Biochemist: How does a minibinder grip a site where nonpolar side chains and exposed loop backbone lie among charges of both signs? The target is a PTS EIIA type-2 domain-containing protein from Gammaproteobacteria bacterium SG8_31.

Target: MDIASIIEPSRVLRNVEARSKKHALDILSEMIAGADENLSQGEVFDSLIGREKVGCTAMPGGVAIPHGCIDGIDKIIGAFVKLGEPVDYDTPDEGPVDLMFAVVLPKSPGTDRKACLREIASMFEQPSFLRMLRNARSSRALYDMIKAQMTPQSASA

Starting binder: MITKEELLERMKKEPFYKKYEKELKILLEYFDKLIKSGASDKEVRYEFWRGMFWFQLTYVDNE

Co-folded model of the target and the binder:
């Protein structure tokens, strides 16, 4: 699995304006749908929202990893945003979320969804990495930082 | 002050609680030890949300 291919520069944006969790997920869904001509934004959004209903995908530290499985894709597709203003994420004792890494995964048995989600989550548990992302001065800098953090990642996470 | 009983009530609100009740009660004992060690309410809330997140990756997302 090529974890570094999950994102592209066009799917990493800084200073994104979102008024709510749902609005942020909608924006991320559009970004992900742009990666595959056979994906609609609505299909991606429904997948992300469906997973959120099972349990909140927020982590401590203002991070969320929205995710879902989709039939008909053959690659893991990710998108990242740094929100200009944090949004409420239904976390009663944690602050709002300003860093979101959304990912959709194939339903195919050959996709190691657990390993993928664990690698992403482990990356975002590092406080120094979160500070670096929040201090990034451009969307390209965000992309370069995330790409570098994923490469050369070990499967031993 | 956060109690073990409060955290259990929060766990019970999760849609996945009934399916993973046994595993969640094991996780609850970790939080109870944290409370008994004198951790602040803030530390306990942080560890609870972190634990519940990683629990989902281990059990819920592995289905």
């Amino acid at each position: 699995m090529d974890i570094a291919s999950i994102i592209e520069p066009s799917r990493v944006l800084r200073n994104v304006e979102a008024r709510s969790k749902k609005h942020a997920l909608d924006i991320l869904s559009e970004m992900i749908a742009g990666a595959d001509e056979n994906l609609s934004q609505g299909e991606v959004f429904d997948s992300l929202i469906g997973r959120e209903k099972v349990g909140c995908t927020a982590m401590p530290g203002g991070v969320a990893i929205p995710h879902g499985c989709i039939d008909g894709i053959d690659k893991i597709i990710g998108a990242f945003v740094k929100l200009g203003e944090p949004v409420d994420y239904d976390t009663p004792d944690e602050g709002p979320v300003d860093l979101m890494f959304a990912v959709v995964l194939p339903k195919s048995p050959g996709t190691d969804r657990k390993a993928c989600l664990r690698e992403i989550a482990s990356m975002f548990e590092q406080p120094s990495f979160l500070r670096m992302l929040r201090n990034a001065r451009s969307s390209r800098a965000l992309y370069d930082m995330i790409k570098a953090q994923m490469t050369p990642q070990s499967a031993s996470a | 002050m956060i109690t073990k009983e409060e955290l259990l009530e929060r766990m019970k609100k999760e849609p996945f609680y009934k399916k993973y009740e046994k595993e969640l009660k094991i996780l609850l004992e970790y939080f109870d030890k944290l409370i008994k060690s004198g951790a602040s309410d803030k530390e306990v809330r942080y560890e609870f949300w972190r634990g519940m997140f990683w629990f989902q990756l281990t059990y819920v997302d592995n289905e």

Structural biologist: It has to cover nonpolar surface while giving buried polar groups partners. All the structures here are models, and every effect on binding is predicted from them, not measured.

Biochemist: What does isoleucine in place of the binder's Tyr46 do?

Structural biologist: Tyr46, in helix 3, rests on target Pro60. The ranking hardly moves, so the starting design remains the incumbent. Isoleucine also reaches Pro60, apparently serving equally well.

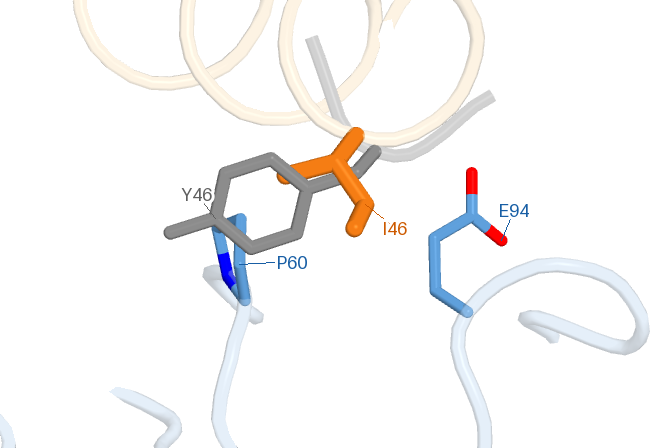
Isoleucine (orange) in place of Tyr46 (gray), with target Pro60 and Glu94 (blue). Throughout, dashed lines are the polar contacts of just the one model drawn; the text follows the consensus of the predictions, so the two can differ.

Biochemist: And serine in place of Asp61?

Structural biologist: This helix 3 aspartate forms a salt bridge with target Arg51, hydrogen-bonds to His67 and touches Leu117. Predicted binding is about the same. Serine hydrogen-bonds to both Arg51 and His67, which may compensate for the lost charge.

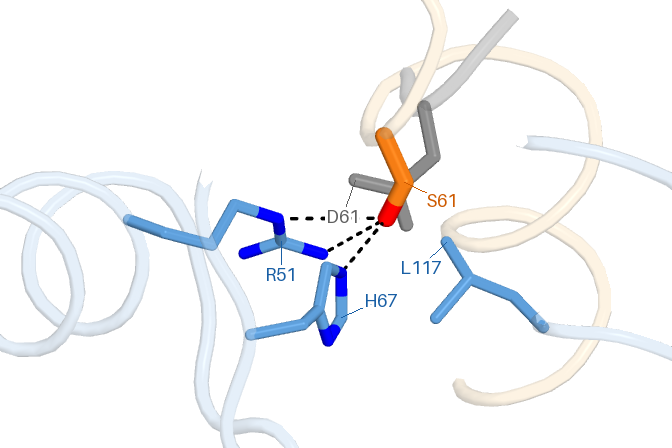
Serine in place of Asp61, with target Arg51, His67 and Leu117.

Biochemist: What about tyrosine in place of Trp54?

Structural biologist: Trp54, in helix 3, lies against target Arg118, Ala121, Ser122 and Glu125, hydrogen-bonding to the glutamate. Tyrosine is predicted to improve binding and joins the incumbent. It keeps that bond, while binder Glu14 and Phe16 gain hydrogen bonds to the target backbone and binder Phe53 reaches target Ile65. The smaller ring may let the whole binder settle better.

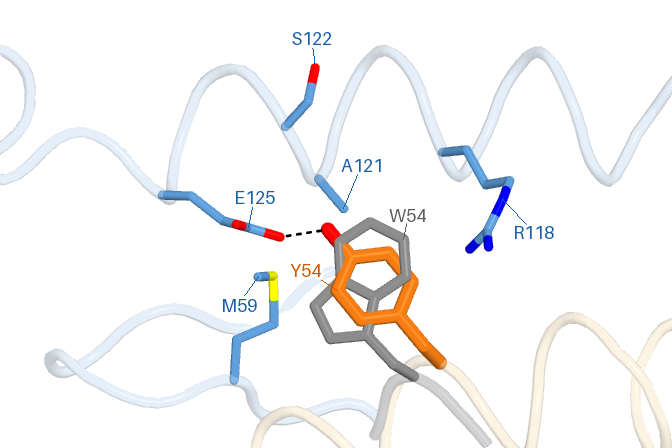
Tyrosine in place of Trp54, with target Arg118, Ala121, Ser122 and Glu125.

Biochemist: And tyrosine in place of Asp61?

Structural biologist: Asp61 still pairs with target Arg51 and His67. This variant ranks far lower. The ring touches both, plus target Cys69, Arg113 and Leu117, but the polar bonds disappear, as do those just gained by binder Glu14 and Phe16. Bulk seems a poor substitute for polar pairing here.

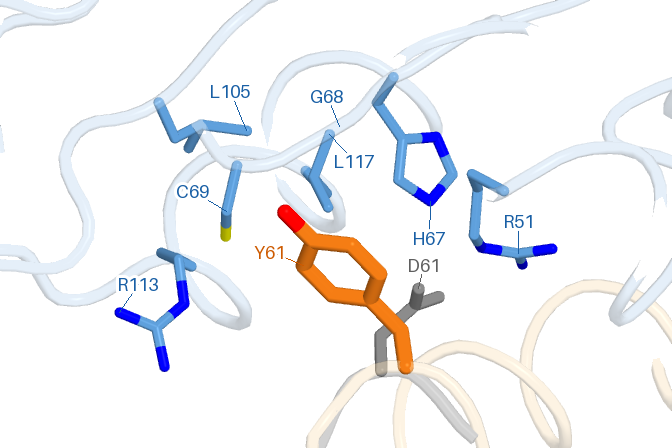
Tyrosine in place of Asp61, with target Arg51, His67, Cys69, Arg113 and Leu117.

Biochemist: How does lysine in place of Arg10 fare?

Structural biologist: From helix 1, Arg10 forms a salt bridge with target Asp93. The modelled interaction holds steady. Lysine preserves the bridge, so either positive side chain appears adequate.

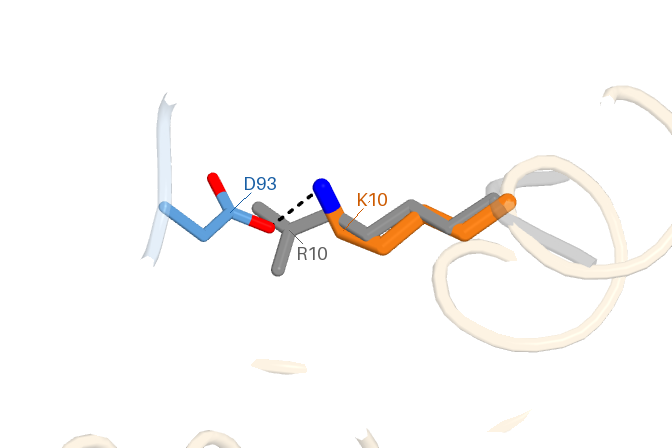
Lysine in place of Arg10, with target Asp93.

Biochemist: Glutamine in place of Glu63?

Structural biologist: The binder's terminal residue only grazes target Arg113. The ranking is essentially unchanged. A backbone hydrogen bond to Arg113 appears, but probably counts for little at a chain end.

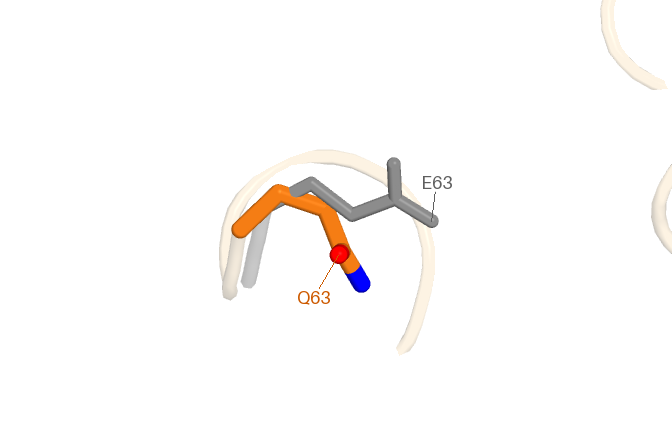
Glutamine in place of Glu63, with no target residue near enough to draw.

Biochemist: What happens with phenylalanine in place of Arg50?

Structural biologist: Arg50, in helix 3, leans on target Pro60 and forms a salt bridge with Glu125. The modelled interaction gets weaker. Phenylalanine touches both and adds target Met59, but that apparently cannot repay the lost charge pair.

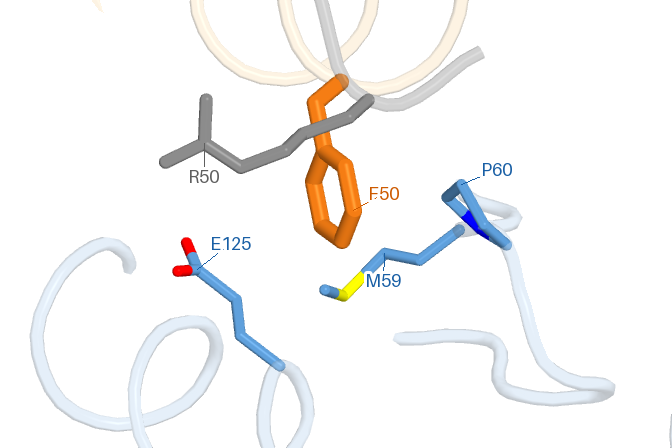
Phenylalanine in place of Arg50, with target Met59, Pro60 and Glu125.

Biochemist: And serine in place of Tyr54?

Structural biologist: The tyrosine covers target Arg118, Ala121 and Glu125 and hydrogen-bonds to Glu125. Serine is predicted to impair binding severely. It makes only a hydrogen bond to Arg118, suggesting that this target helix needs a ring's broad coverage.

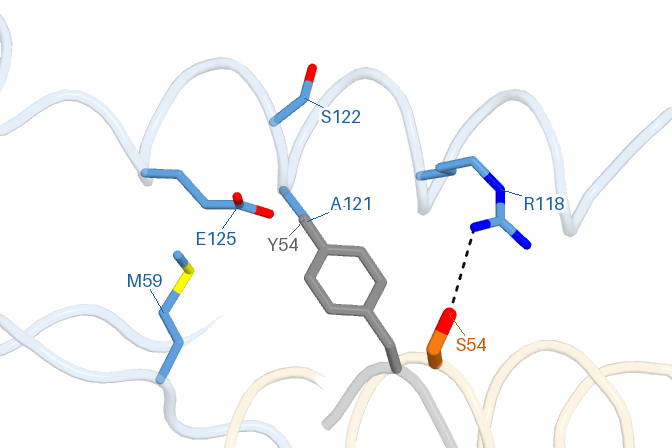
Serine in place of Tyr54, with target Arg118, Ala121 and Glu125.

Biochemist: What of methionine in place of Glu14?

Structural biologist: This loop glutamate hydrogen-bonds to the backbone of target Cys56. The design ranks lower. Methionine finds no lasting partner, and binder Phe16 loses its backbone bond to target Val54, so the glutamate may help anchor this stretch.

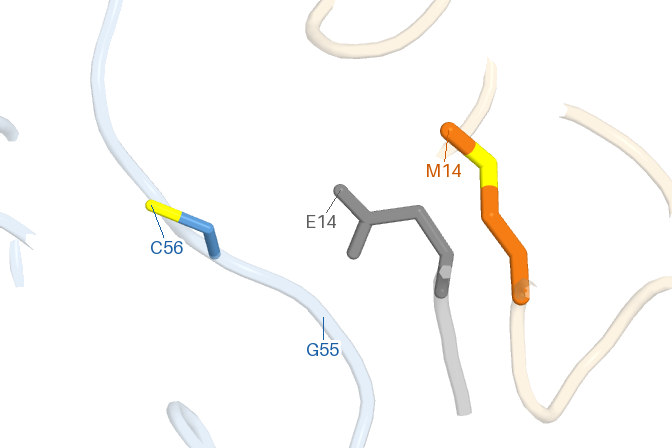
Methionine in place of Glu14, with target Gly55 and Cys56.

Biochemist: How does the round with valine in place of Phe53 go?

Structural biologist: Phe53 projects from helix 3 among target Thr57, Met59, Ile65 and Ala121. Predicted binding gets much weaker. The variant cannot be placed reliably, so its contacts are unknown, but valine is probably too short to fill this pocket.

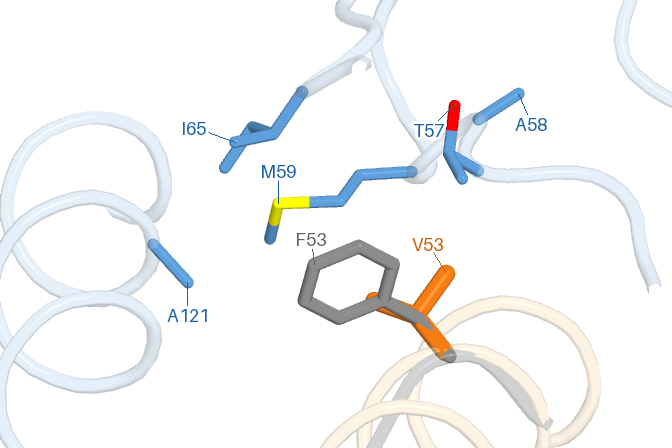
Valine in place of Phe53, overlaid on the earlier pose, with target Thr57, Met59, Ile65 and Ala121.

Biochemist: Aspartate in place of Gln56?

Structural biologist: Gln56, in helix 3, sits against target Gly55 and hydrogen-bonds to Arg51 and the Cys56 backbone. The substitution ranks far lower, and its binding geometry is uncertain. Aspartate is shorter and lacks the amide's hydrogen-bond donor, and either could matter.

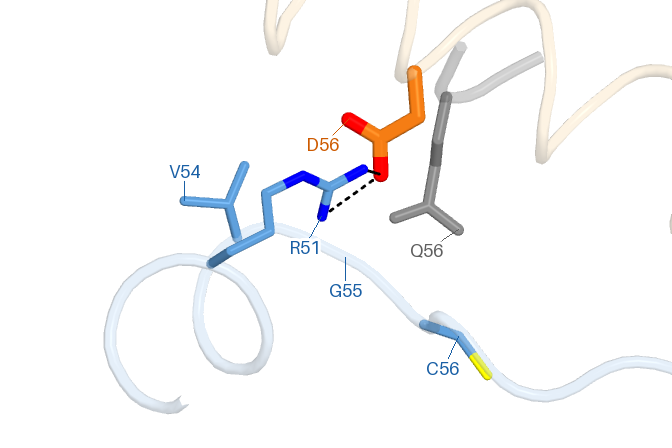
Aspartate in place of Gln56, with target Arg51, Gly55 and Cys56.

Biochemist: And glutamine in place of Phe53?

Structural biologist: The ring occupies the pocket by target Met59 and Ile65. Glutamine is predicted to impair binding greatly, and no dependable arrangement emerges. A polar amide presumably suits these nonpolar walls poorly.

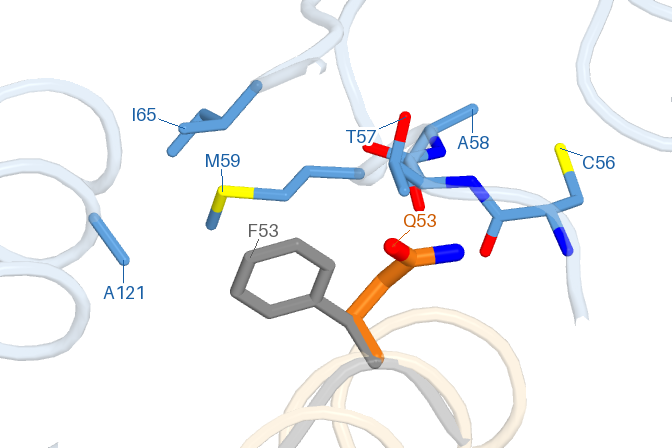
Glutamine in place of Phe53, overlaid on the earlier pose, with target Thr57, Met59 and Ile65.

Biochemist: What about tryptophan in place of Tyr46?

Structural biologist: Tyr46 touches just target Pro60. The modelled interaction gets stronger, and the incumbent now carries Trp46 alongside Tyr54. The indole spans target Pro60, Gly61, Glu125 and Pro127, and that wider coverage probably explains the gain. Binder Phe53 also reaches target His67, and Tyr54 hydrogen-bonds to the backbone of target Ser122.

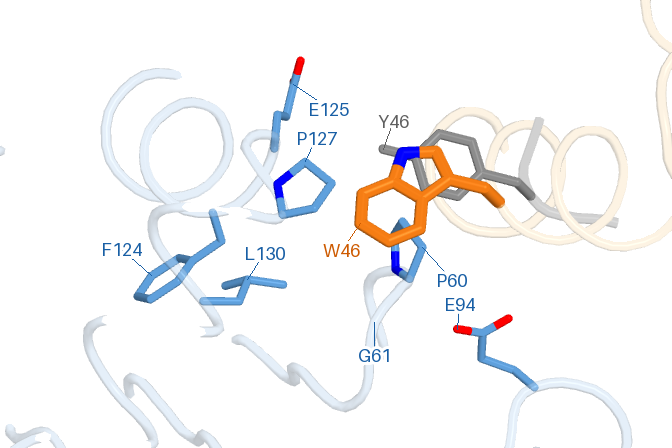
Tryptophan in place of Tyr46, with target Pro60, Gly61, Glu125 and Pro127.

Biochemist: Arginine in place of Phe53?

Structural biologist: Phe53 now contacts target Thr57, Met59, Ile65, His67 and Ala121. Arginine ranks far lower, without a trustworthy model of the complex. Burying a charge is likely costly; taken with valine and glutamine, this suggests the pocket needs both size and nonpolar character.

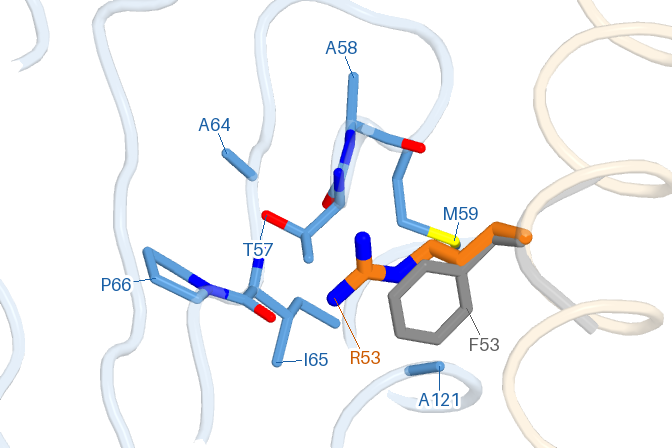
Arginine in place of Phe53, overlaid on the earlier pose, with target Met59, Ile65 and Ala121.

Biochemist: And threonine in place of Pro15?

Structural biologist: This loop proline rests against target Val54. Predicted binding stays level. Threonine keeps that contact and hydrogen-bonds to the target backbone at Lys53 and Val54. The contacts don't explain why this brings no gain.

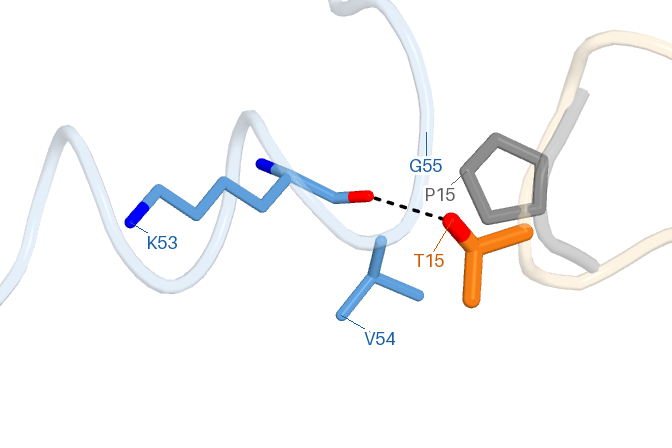
Threonine in place of Pro15, with target Lys53, Val54 and Gly55.

Biochemist: What does asparagine in place of Arg50 do?

Structural biologist: Arg50 still touches target Pro60 and pairs with Glu125. Asparagine is predicted to impair binding. It retains only Pro60 and, like phenylalanine, gives up the salt bridge, the likely common cause.

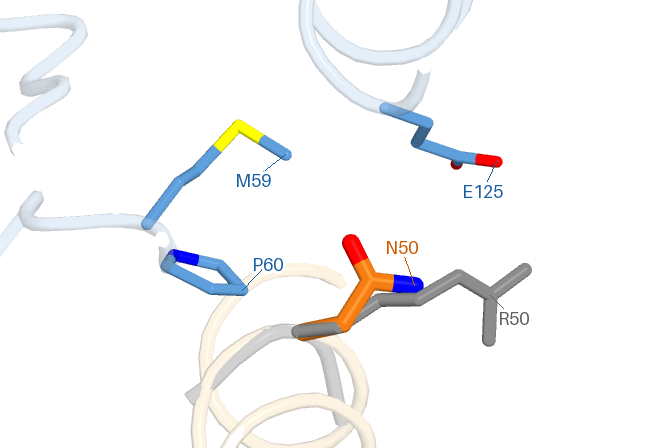
Asparagine in place of Arg50, with target Met59, Pro60 and Glu125.

Biochemist: Glutamate in place of Gln56?

Structural biologist: The glutamine links target Arg51 and the Cys56 backbone. The modelled interaction gets far weaker, leaving the new contacts unclear. Glutamate has glutamine's length yet fares badly, as aspartate does, which points to the added charge or missing donor more than to reach.

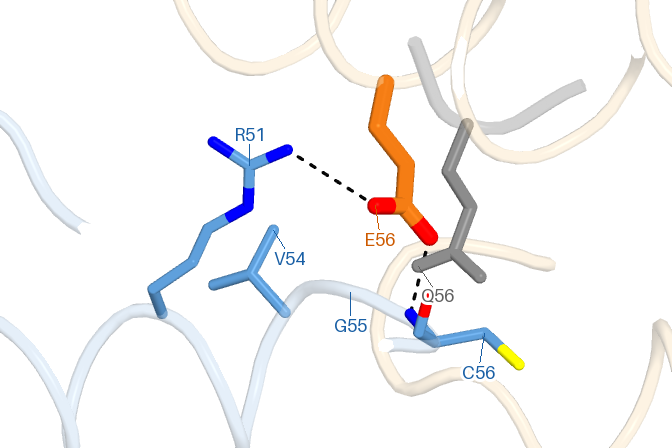
Glutamate in place of Gln56, with target Arg51, Gly55 and Cys56.

Biochemist: And isoleucine in place of Leu57?

Structural biologist: Leu57, in helix 3, nestles against target Leu117 and Arg118. The variant ranks about level with the incumbent, which stays. Isoleucine keeps both contacts and adds target Lys114, while binder Thr58 loses its hydrogen bond to that lysine, perhaps an even trade.

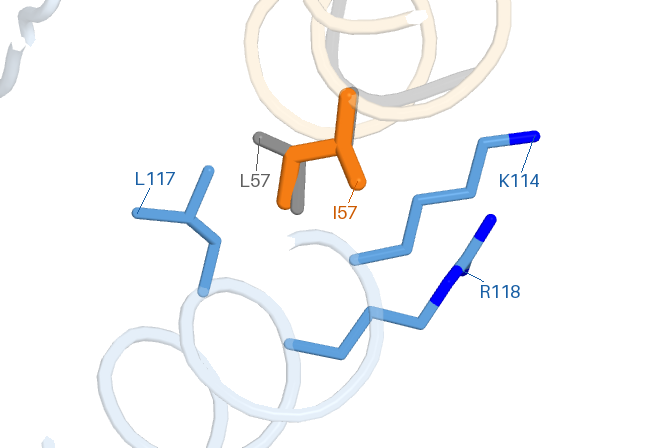
Isoleucine in place of Leu57, with target Lys114, Leu117 and Arg118.

Biochemist: Which design comes out best?

Structural biologist: The one with tyrosine in place of Trp54 and tryptophan in place of Tyr46. It ranks far higher than the start, and its interface is confidently predicted.

Final binder: MITKEELLERMKKEPFYKKYEKELKILLEYFDKLIKSGASDKEVRWEFWRGMFYFQLTYVDNE

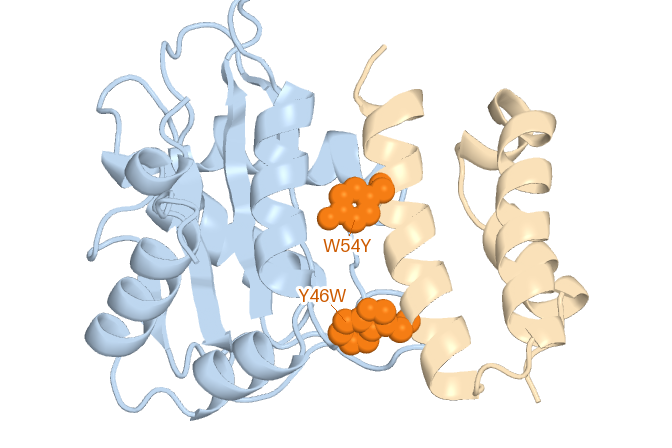
The final complex, with the target pale blue, the binder pale orange, and binder Trp46 and Tyr54 as orange spheres.

Biochemist: So what does this target want from a binder?

Structural biologist: The predictions favor an interface carried by helix 3. On the binder, that means phenylalanine at 53 for the nonpolar pocket, a broad tryptophan at 46, and a hydrogen-bonding ring at 54, where tyrosine outranks tryptophan. Around these, they favor a neutral glutamine at 56, arginine at 50 facing target Glu125, a small polar residue at 61, and a loop glutamate at 14 to engage the target backbone.

Binder positions 10, 15, 57 and 63 tolerate the substitutions tried. The predictions argue against small or polar residues at 53, acids at 56, a tiny side chain at 54, a bulky ring at 61, and losing the polar bonds at 14 or 50.